The binder covers a surface of a GNAT family N-acetyltransferase from Betaproteobacteria where helices, strands and loops come together. Helices supply aromatic and acidic side chains, the strands offer backbone groups for hydrogen bonding, and a loop adds a patch of proline and alanine. The 74-residue minibinder meets this surface with a short N-terminal strand, its first helix, and parts of its third and fourth helices. All structures and binding outcomes here are computed predictions, and none comes from an experiment.

Target sequence: MTTIRDFLDSDFDEIVARWHQTNLASYTYVRVHQEHSLEDARQFFRDALLPECRVWVAEHLHQPAGLLAMCGSWIRQLAVFPPYQRQGVGTALLWKAHEYSPGQLRLYTFQRNNAARAFYERHGFSVTAFGVSPAPESEPDVEYRWQAA

Starting binder sequence: MHFDSLYDIFIYFARLIERKIEEHGVEPNPEEVLAVLTPEELDEMYEIAKEYAEKNGEDANDVLENLLKKILKK

Predicted complex (target, then binder):
């Protein structure tokens, strides 16, 4: 059973560490992501992400299993930590995103990220653009959009 | 899993700015930092911010200003 709750200050150390490790594991083909340290992740999360986004934590089996960061209609982060993948956690986080932004959702993911692309397409998202992410990342990306009828 | 390219941009700018502050011995505020960035560094930062802004429906100057404020915490 997966529950979604607000991110709390007490979550910071554990959630950011798990998020950092998830990024390293997920984006082995993106050099810039492999060069980030845990302190880089902490600095970004604290100084750039939390001030601009609403953040929730997914709990699965009473453990932190993932996170969702929303800024307006943008899904800025939807991460499921590796031990909890393919167990409905991503769907639960996406349902929270729909609840928070019921008219529209938007995101970018990498063109090479077949799992993420299949996930969003299965949940009613459509491709709206193909491109390349800004420097220094410069990785082929794709924009997905979901819109209420 | 998906990504937010703002993370990569934020860290890139942060590390550049940290280097410039250390090299020139300036205070970590926008005025002194902007004074020690070369025209080439400023142009690169603006072009990256512009790319991000266009992809996200934002204003390039707002993106750049917001990133600098967060990095310098002012």
């Amino acid at each position: 059973m997966t529950t979604i709750r607000d991110f709390l200050d007490s979550d910071f150390d554990e959630i950011v560490a798990r998020w950092h490790q998830t990024n390293l594991a997920s984006y082995t083909y993106v050099r810039v992501h492999q060069e980030h340290s845990l302190e880089d992740a902490r600095q970004f999360f604290r100084d750039a992400l939390l001030p601009e986004c609403r953040v929730w934590v997914a709990e699965h089996l009473h453990q932190p299993a993932g996170l969702l960061a929303m800024c307006g209609s943008w899904i800025r982060q939807l991460a499921v930590f590796p031990p909890y993948q393919r167990q409905g956690v991503g769907t639960a986080l996406l349902w929270k995103a729909h609840e928070y932004s019921p008219g529209q959702l938007r995101l970018y993911t990498f063109q090479r990220n077949n799992a993420a692309r299949a996930f969003y397409e299965r949940h009613g998202f459509s491709v709206t653009a193909f491109g390349v992410s800004p420097a220094p990342e410069s990785e082929p990306d794709v924009e997905y959009r979901w819109q209420a009828a | 899993m998906h990504f937010d390219s703002l993370y990569d941009i934020f860290i890139y700018f942060a590390r550049l700015i940290e280097r410039k502050i250390e090299e020139h011995g300036v205070e970590p505020n926008p005025e002194e930092v902007l004074a020690v960035l070369t025209p080439e560094e400023l142009d690169e930062m603006y072009e990256i911010a512009k790319e991000y802004a266009e992809k996200n429906g934002e204003d390039a100057n707002d993106v750049l200003e917001n990133l600098l404020k967060k990095i310098l915490k002012k």

Each mutant carries one change to the binder and is compared with the working design, the best sequence up to that point, which is initially the starting binder.

Y7H is strongly disfavored by the calculation. In the binder's first helix, Y7 lies among the target's W19, H36, D40, A41 and F44 and hydrogen-bonds to the backbone of A41. The mutant yields no reliable bound arrangement, so its contacts cannot be read. Histidine is shorter and more polar, and probably cannot both fill this partly aromatic site and reach the backbone.

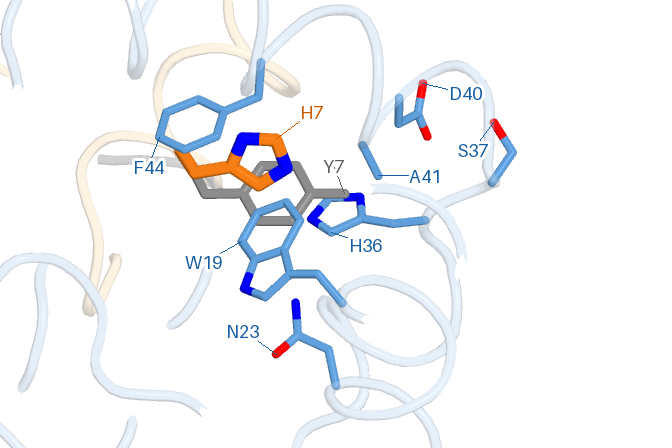
Y7H laid onto the working design's pose near target W19, H36, D40, A41 and F44, with the old side chain gray, the new one orange and target residues blue. Here and below, any dashes link polar atoms that lie close in one sampled model; some don't hold up in repeat predictions, and the text doesn't count them.

F3N leaves predicted binding about the same. F3, in the binder's short strand, rests against target Y27 and H33. Asparagine instead touches F110 and hydrogen-bonds to E137 on the target. The polar contact may offset the lost aromatic packing, and the working design keeps F3.

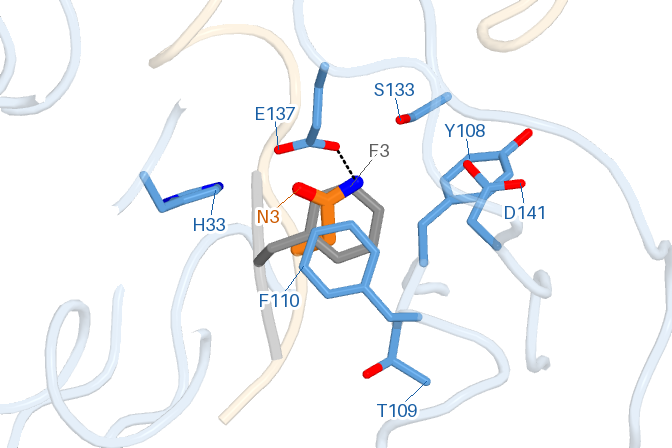
F3N with target H33, Y108, F110 and E137 among the surrounding residues.

N66Y is predicted to weaken binding. N66, in the binder's fourth helix, has no persistent contact with the target, whereas tyrosine reaches target E52 and hydrogen-bonds to the backbone of A48. Far away, however, binder M1 loses its backbone hydrogen bond to target Y27, and binder H2 loses contact with L78 and T109. The added ring may shift the whole binder at the expense of its N-terminus.

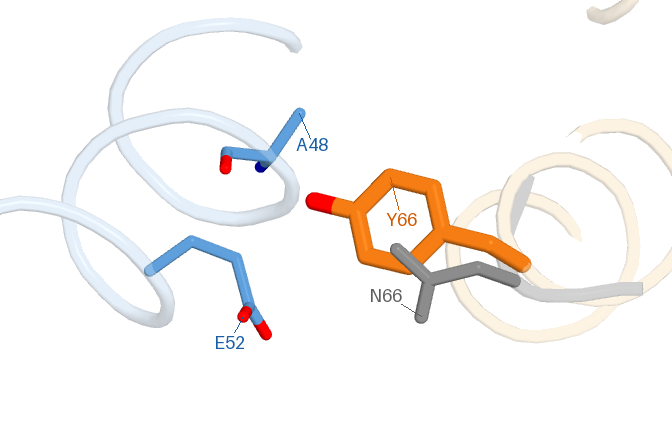
N66Y beside target A48 and E52.

E18M underperforms in silico by a wide margin. E18, in the binder's first helix, only grazes target Q43, and methionine finds no lasting partner. Binder H2 gains contact with target Y108, while M1 loses its hydrogen bond to Y27. These small differences do not explain so large an effect.

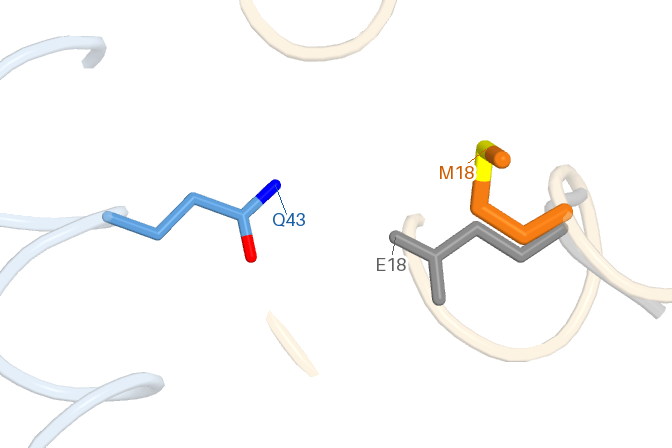
E18M near target Q43.

L6D is expected to reduce affinity. L6, early in the binder's first helix, leans on target F44. Aspartate still touches that ring and adds a salt bridge to target R76, but binder N56 loses its hydrogen bond to R76 and its contact with W74, and binder I11 leaves target H36. A carboxylate is a poor partner for a phenyl ring, and the new salt bridge seems to compete for an arginine that is already engaged.

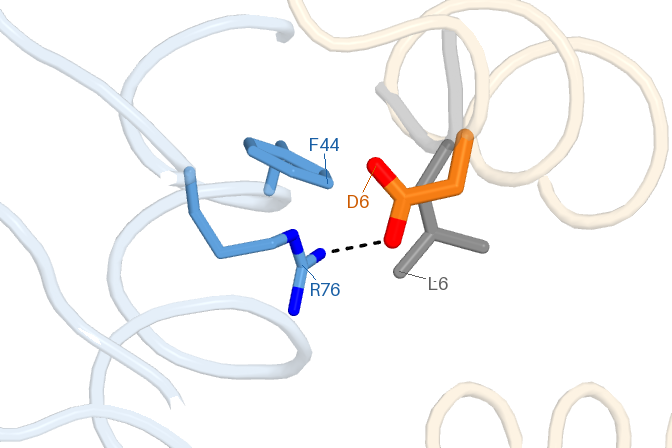
L6D with target F44 and R76.

With I48Q, predicted binding weakens sharply. I48, in the binder's third helix, meets A135 in the target's proline-rich loop, and glutamine keeps that contact. Elsewhere, binder Y12 and I11 part from target P136 and H36, and binder H2 trades its hydrogen bond to Y120 for one to the backbone of Y108. A branched hydrocarbon likely suits this nonpolar patch better than an amide, and it may also help hold the binder's helices in place.

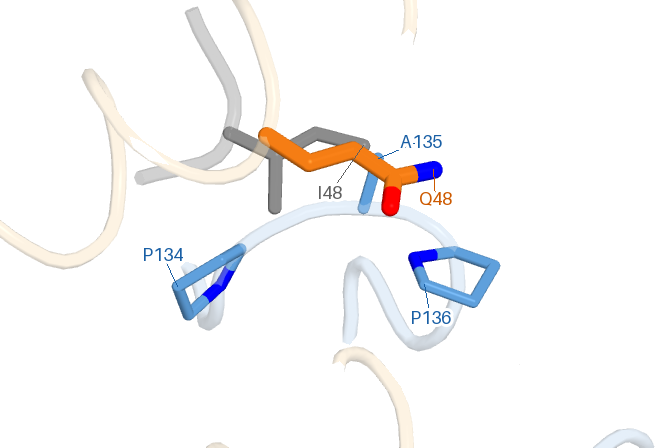
I48Q next to target P134, A135 and P136.

The calculation strongly disfavors Y7W. The mutant has no dependable bound structure to compare with tyrosine's fit among target W19, H36 and F44. Tryptophan is aromatic but bulkier, and it lacks the hydroxyl suited to bonding with the backbone of target A41. Together with the histidine result, this suggests a site that selects for tyrosine's particular shape and polar tip.

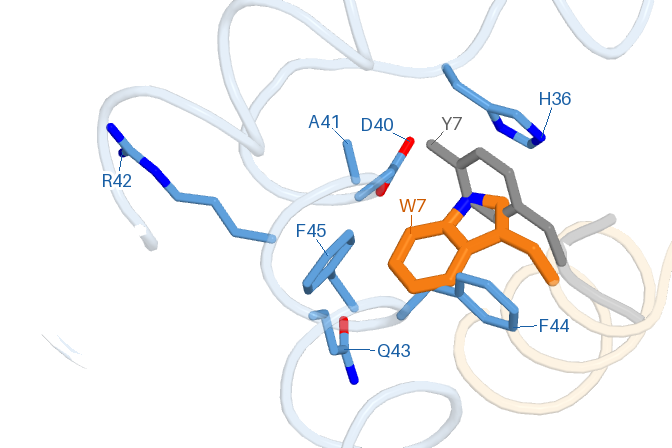
Y7W laid onto the working design's pose near target H36, D40, A41 and F44.

R15Q is expected to reduce affinity greatly. From the binder's first helix, R15 forms a salt bridge with target D40 and a hydrogen bond with Q43. The shorter, neutral glutamine makes neither and just brushes D40. At the binder's N-terminus, M1 and H2 also lose their hydrogen bonds to target Y27 and Y120. The charge pair plausibly helps fix the helix against the target, with consequences along the interface.

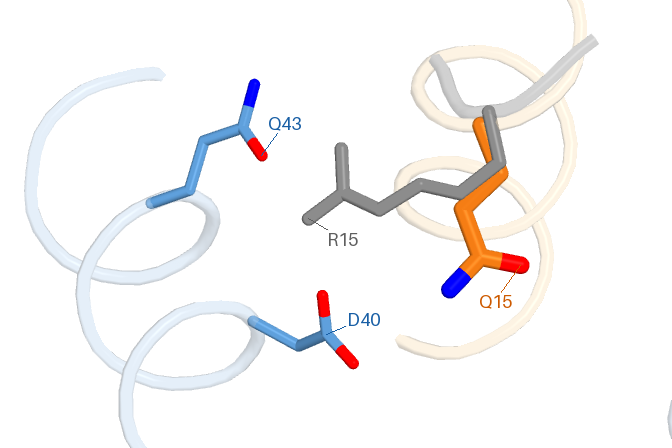
R15Q with target D40 and Q43.

I9F falls far short of the working design in silico. I9, in the binder's first helix, sits against target P134. Phenylalanine gives up that contact and only skims A135 and P136. Binder H2 and D4 pick up contacts, but N56 loses target W74 and R76, and M1 loses Y27. The ring appears too large or too rigid for the space beside the loop, so a bigger hydrophobic residue ends up packing less well.

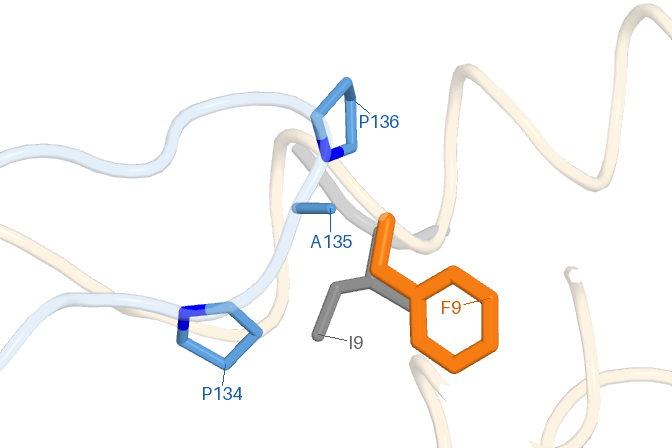
I9F beside target P134, A135 and P136.

D8A is predicted to strengthen binding. D8, in the binder's first helix, hydrogen-bonds to target H33 and H36 and touches V32 and P136, but it also holds its negative charge close to target E137. Alanine gives up the hydrogen bonds and keeps the contacts with V32 and P136, while binder H2 gains a backbone-to-backbone hydrogen bond with target L78. Removing the repulsion, along with the cost of partly burying a carboxylate, probably outweighs what is lost. D8A joins the working design.

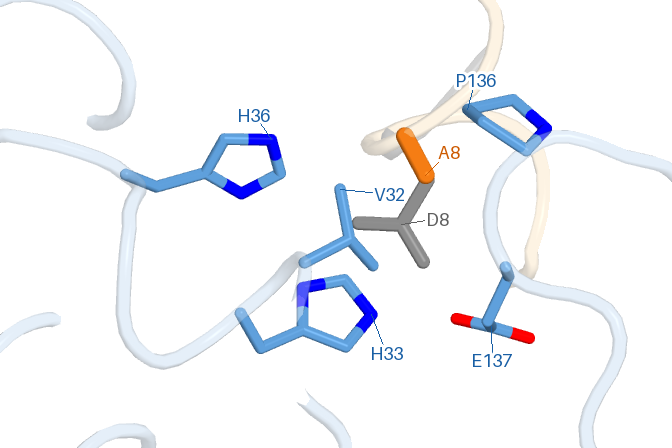
D8A among target V32, H33, H36, P136 and E137.

E58A makes no appreciable difference in the calculation. E58, in the loop after the binder's third helix, forms a salt bridge with target R76, and alanine makes no stable contact. This charge pair apparently adds little, perhaps because water competes for it and binder N56 also engages the arginine. E58 stays.

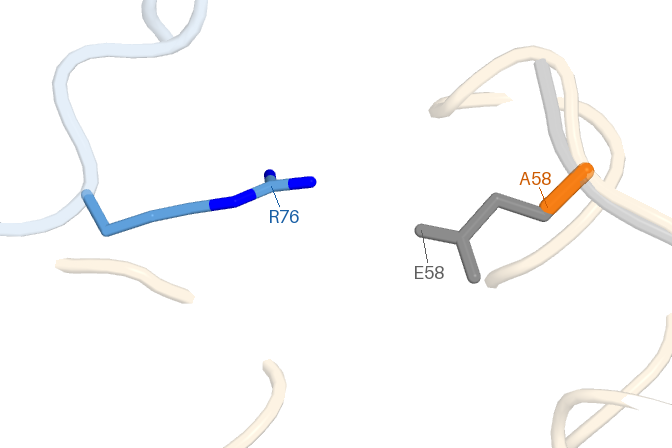
E58A near target R76.

I11H underperforms the working design in silico. I11, in the binder's first helix, lies against target H36 and D40. Histidine keeps both, reaches Q43 and hydrogen-bonds to the backbone of D40, but binder Y7 loses its own contact with D40. The polar ring may cost more to bury than its hydrogen bond returns, and it may crowd the tyrosine one helical turn away.

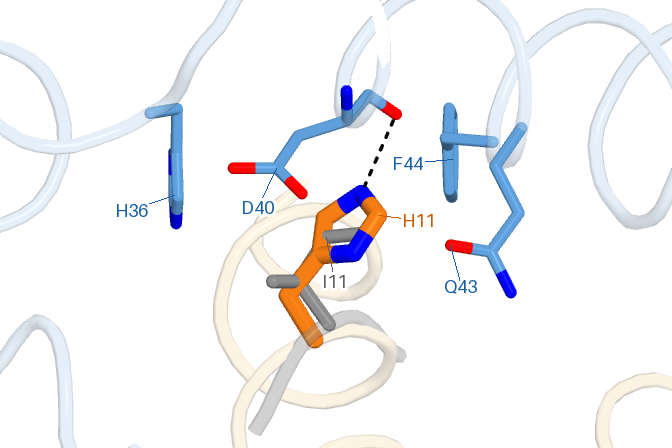
I11H with target H36, D40, Q43 and F44.

H2A is expected to enhance affinity. In the working design, H2 of the binder's strand hydrogen-bonds to the backbone of target I75 and is surrounded by I75, R76, Q77, L107 and Y108. Alanine drops that hydrogen bond, nestles against I75, L78 and L107, and preserves the backbone pairing with L78. Binder F3, Y7 and A8 gain contacts with target Q77, H33 and E137, respectively. A methyl group likely suits these aliphatic neighbors better than an imidazole and lets the strand settle in. The working design now carries D8A+H2A.

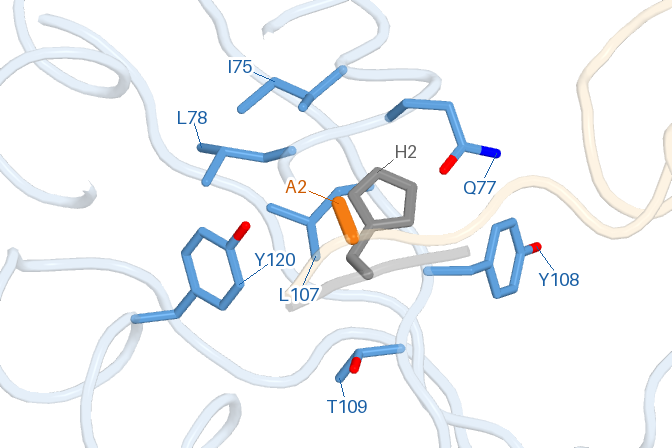
H2A among target I75, Q77, L78, L107 and Y108.

F10Y has essentially no effect on predicted affinity. F10, in the binder's first helix, lies against target Q43, F44 and A48. Tyrosine retains them all and adds a hydrogen bond to Q43, while binder K70 loses contact with target D47. The shared ring seems to do the work, with the hydroxyl bringing no net gain, and F10 is retained.

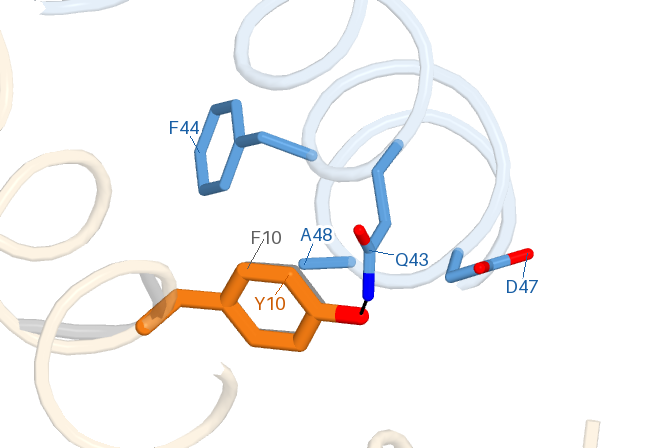
F10Y with target Q43, F44, D47 and A48.

F10D is predicted to weaken binding severely. Of the ring's target partners, aspartate keeps only F44. Binder Y7 also loses contact with target H33 and D40 and its hydrogen bond to A41, and a hydrogen bond gained between binder Y52 and target R76 does not make up for this. Since tyrosine is tolerated here, the likely problem is replacing a broad ring with a small charged group, which also unsettles Y7.

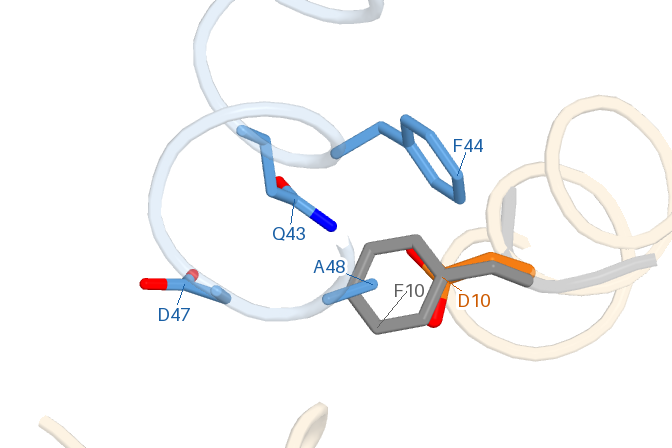
F10D with target Q43, F44, D47 and A48.

A8G comes out about level with the working design in silico. Binder A8 touches target P136 and E137, while glycine makes only glancing contact with H33, H36 and P136. The methyl group therefore seems to contribute little, which supports the idea that the benefit of D8A comes from removing the aspartate. A8 remains.

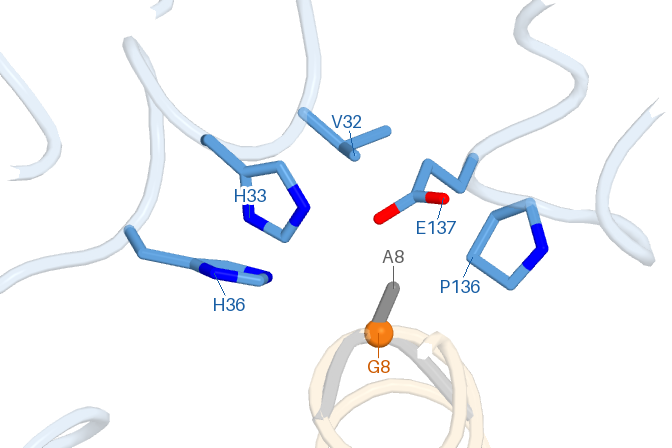
A8G among target V32, H33, H36, P136 and E137.

The best design overall is H2A+D8A, which the calculation favors by a wide margin over the starting binder and models with a confident interface.

Final binder sequence: MAFDSLYAIFIYFARLIERKIEEHGVEPNPEEVLAVLTPEELDEMYEIAKEYAEKNGEDANDVLENLLKKILKK

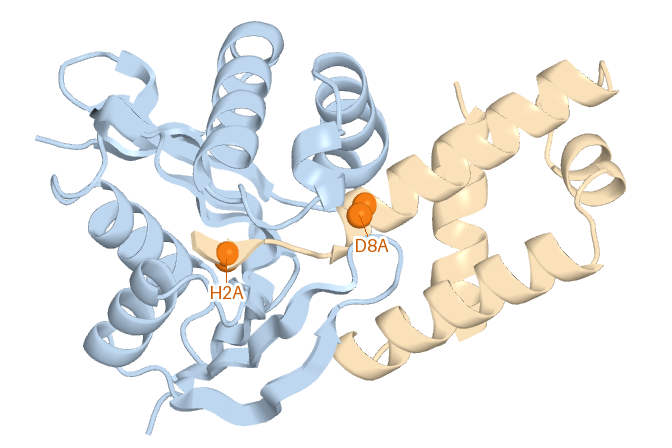
The final complex, with the target pale blue, the binder pale orange and the side chains changed by H2A+D8A as orange spheres.

Against this target, the predictions favor a small nonpolar residue at binder position 2, within a strand whose backbone pairs with the target's. In the final model, binder M1 and A2 form backbone hydrogen bonds with target L78, F3 with Y108, and D4 with R76. M1 lies against target A116, F119 and Y120, and F3 against W19, Y27 and F110. The tolerance for asparagine at position 3 comes from the starting binder and may not carry over to this arrangement.

The binder's first helix carries much of the rest. The predictions favor tyrosine at 7, a phenylalanine or tyrosine ring at 10 beside target F44, and arginine at 15 opposite target D40. Position 8 does best small and uncharged, as alanine or glycine. Aliphatic side chains are preferred at binder positions 6, 9, 11 and 48, facing target F44, P134, H36 and A135, respectively. Binder E18 and N66 outperform the replacements tried despite having little target contact, while the salt bridge from E58 appears dispensable.

The calculations argue against acidic residues near target E137 or against F44, histidine or tryptophan at binder position 7, and a bulky ring beside target P134. They also give little reason to add a hydrogen bond or salt bridge for its own sake, especially when it disturbs contacts the binder already makes.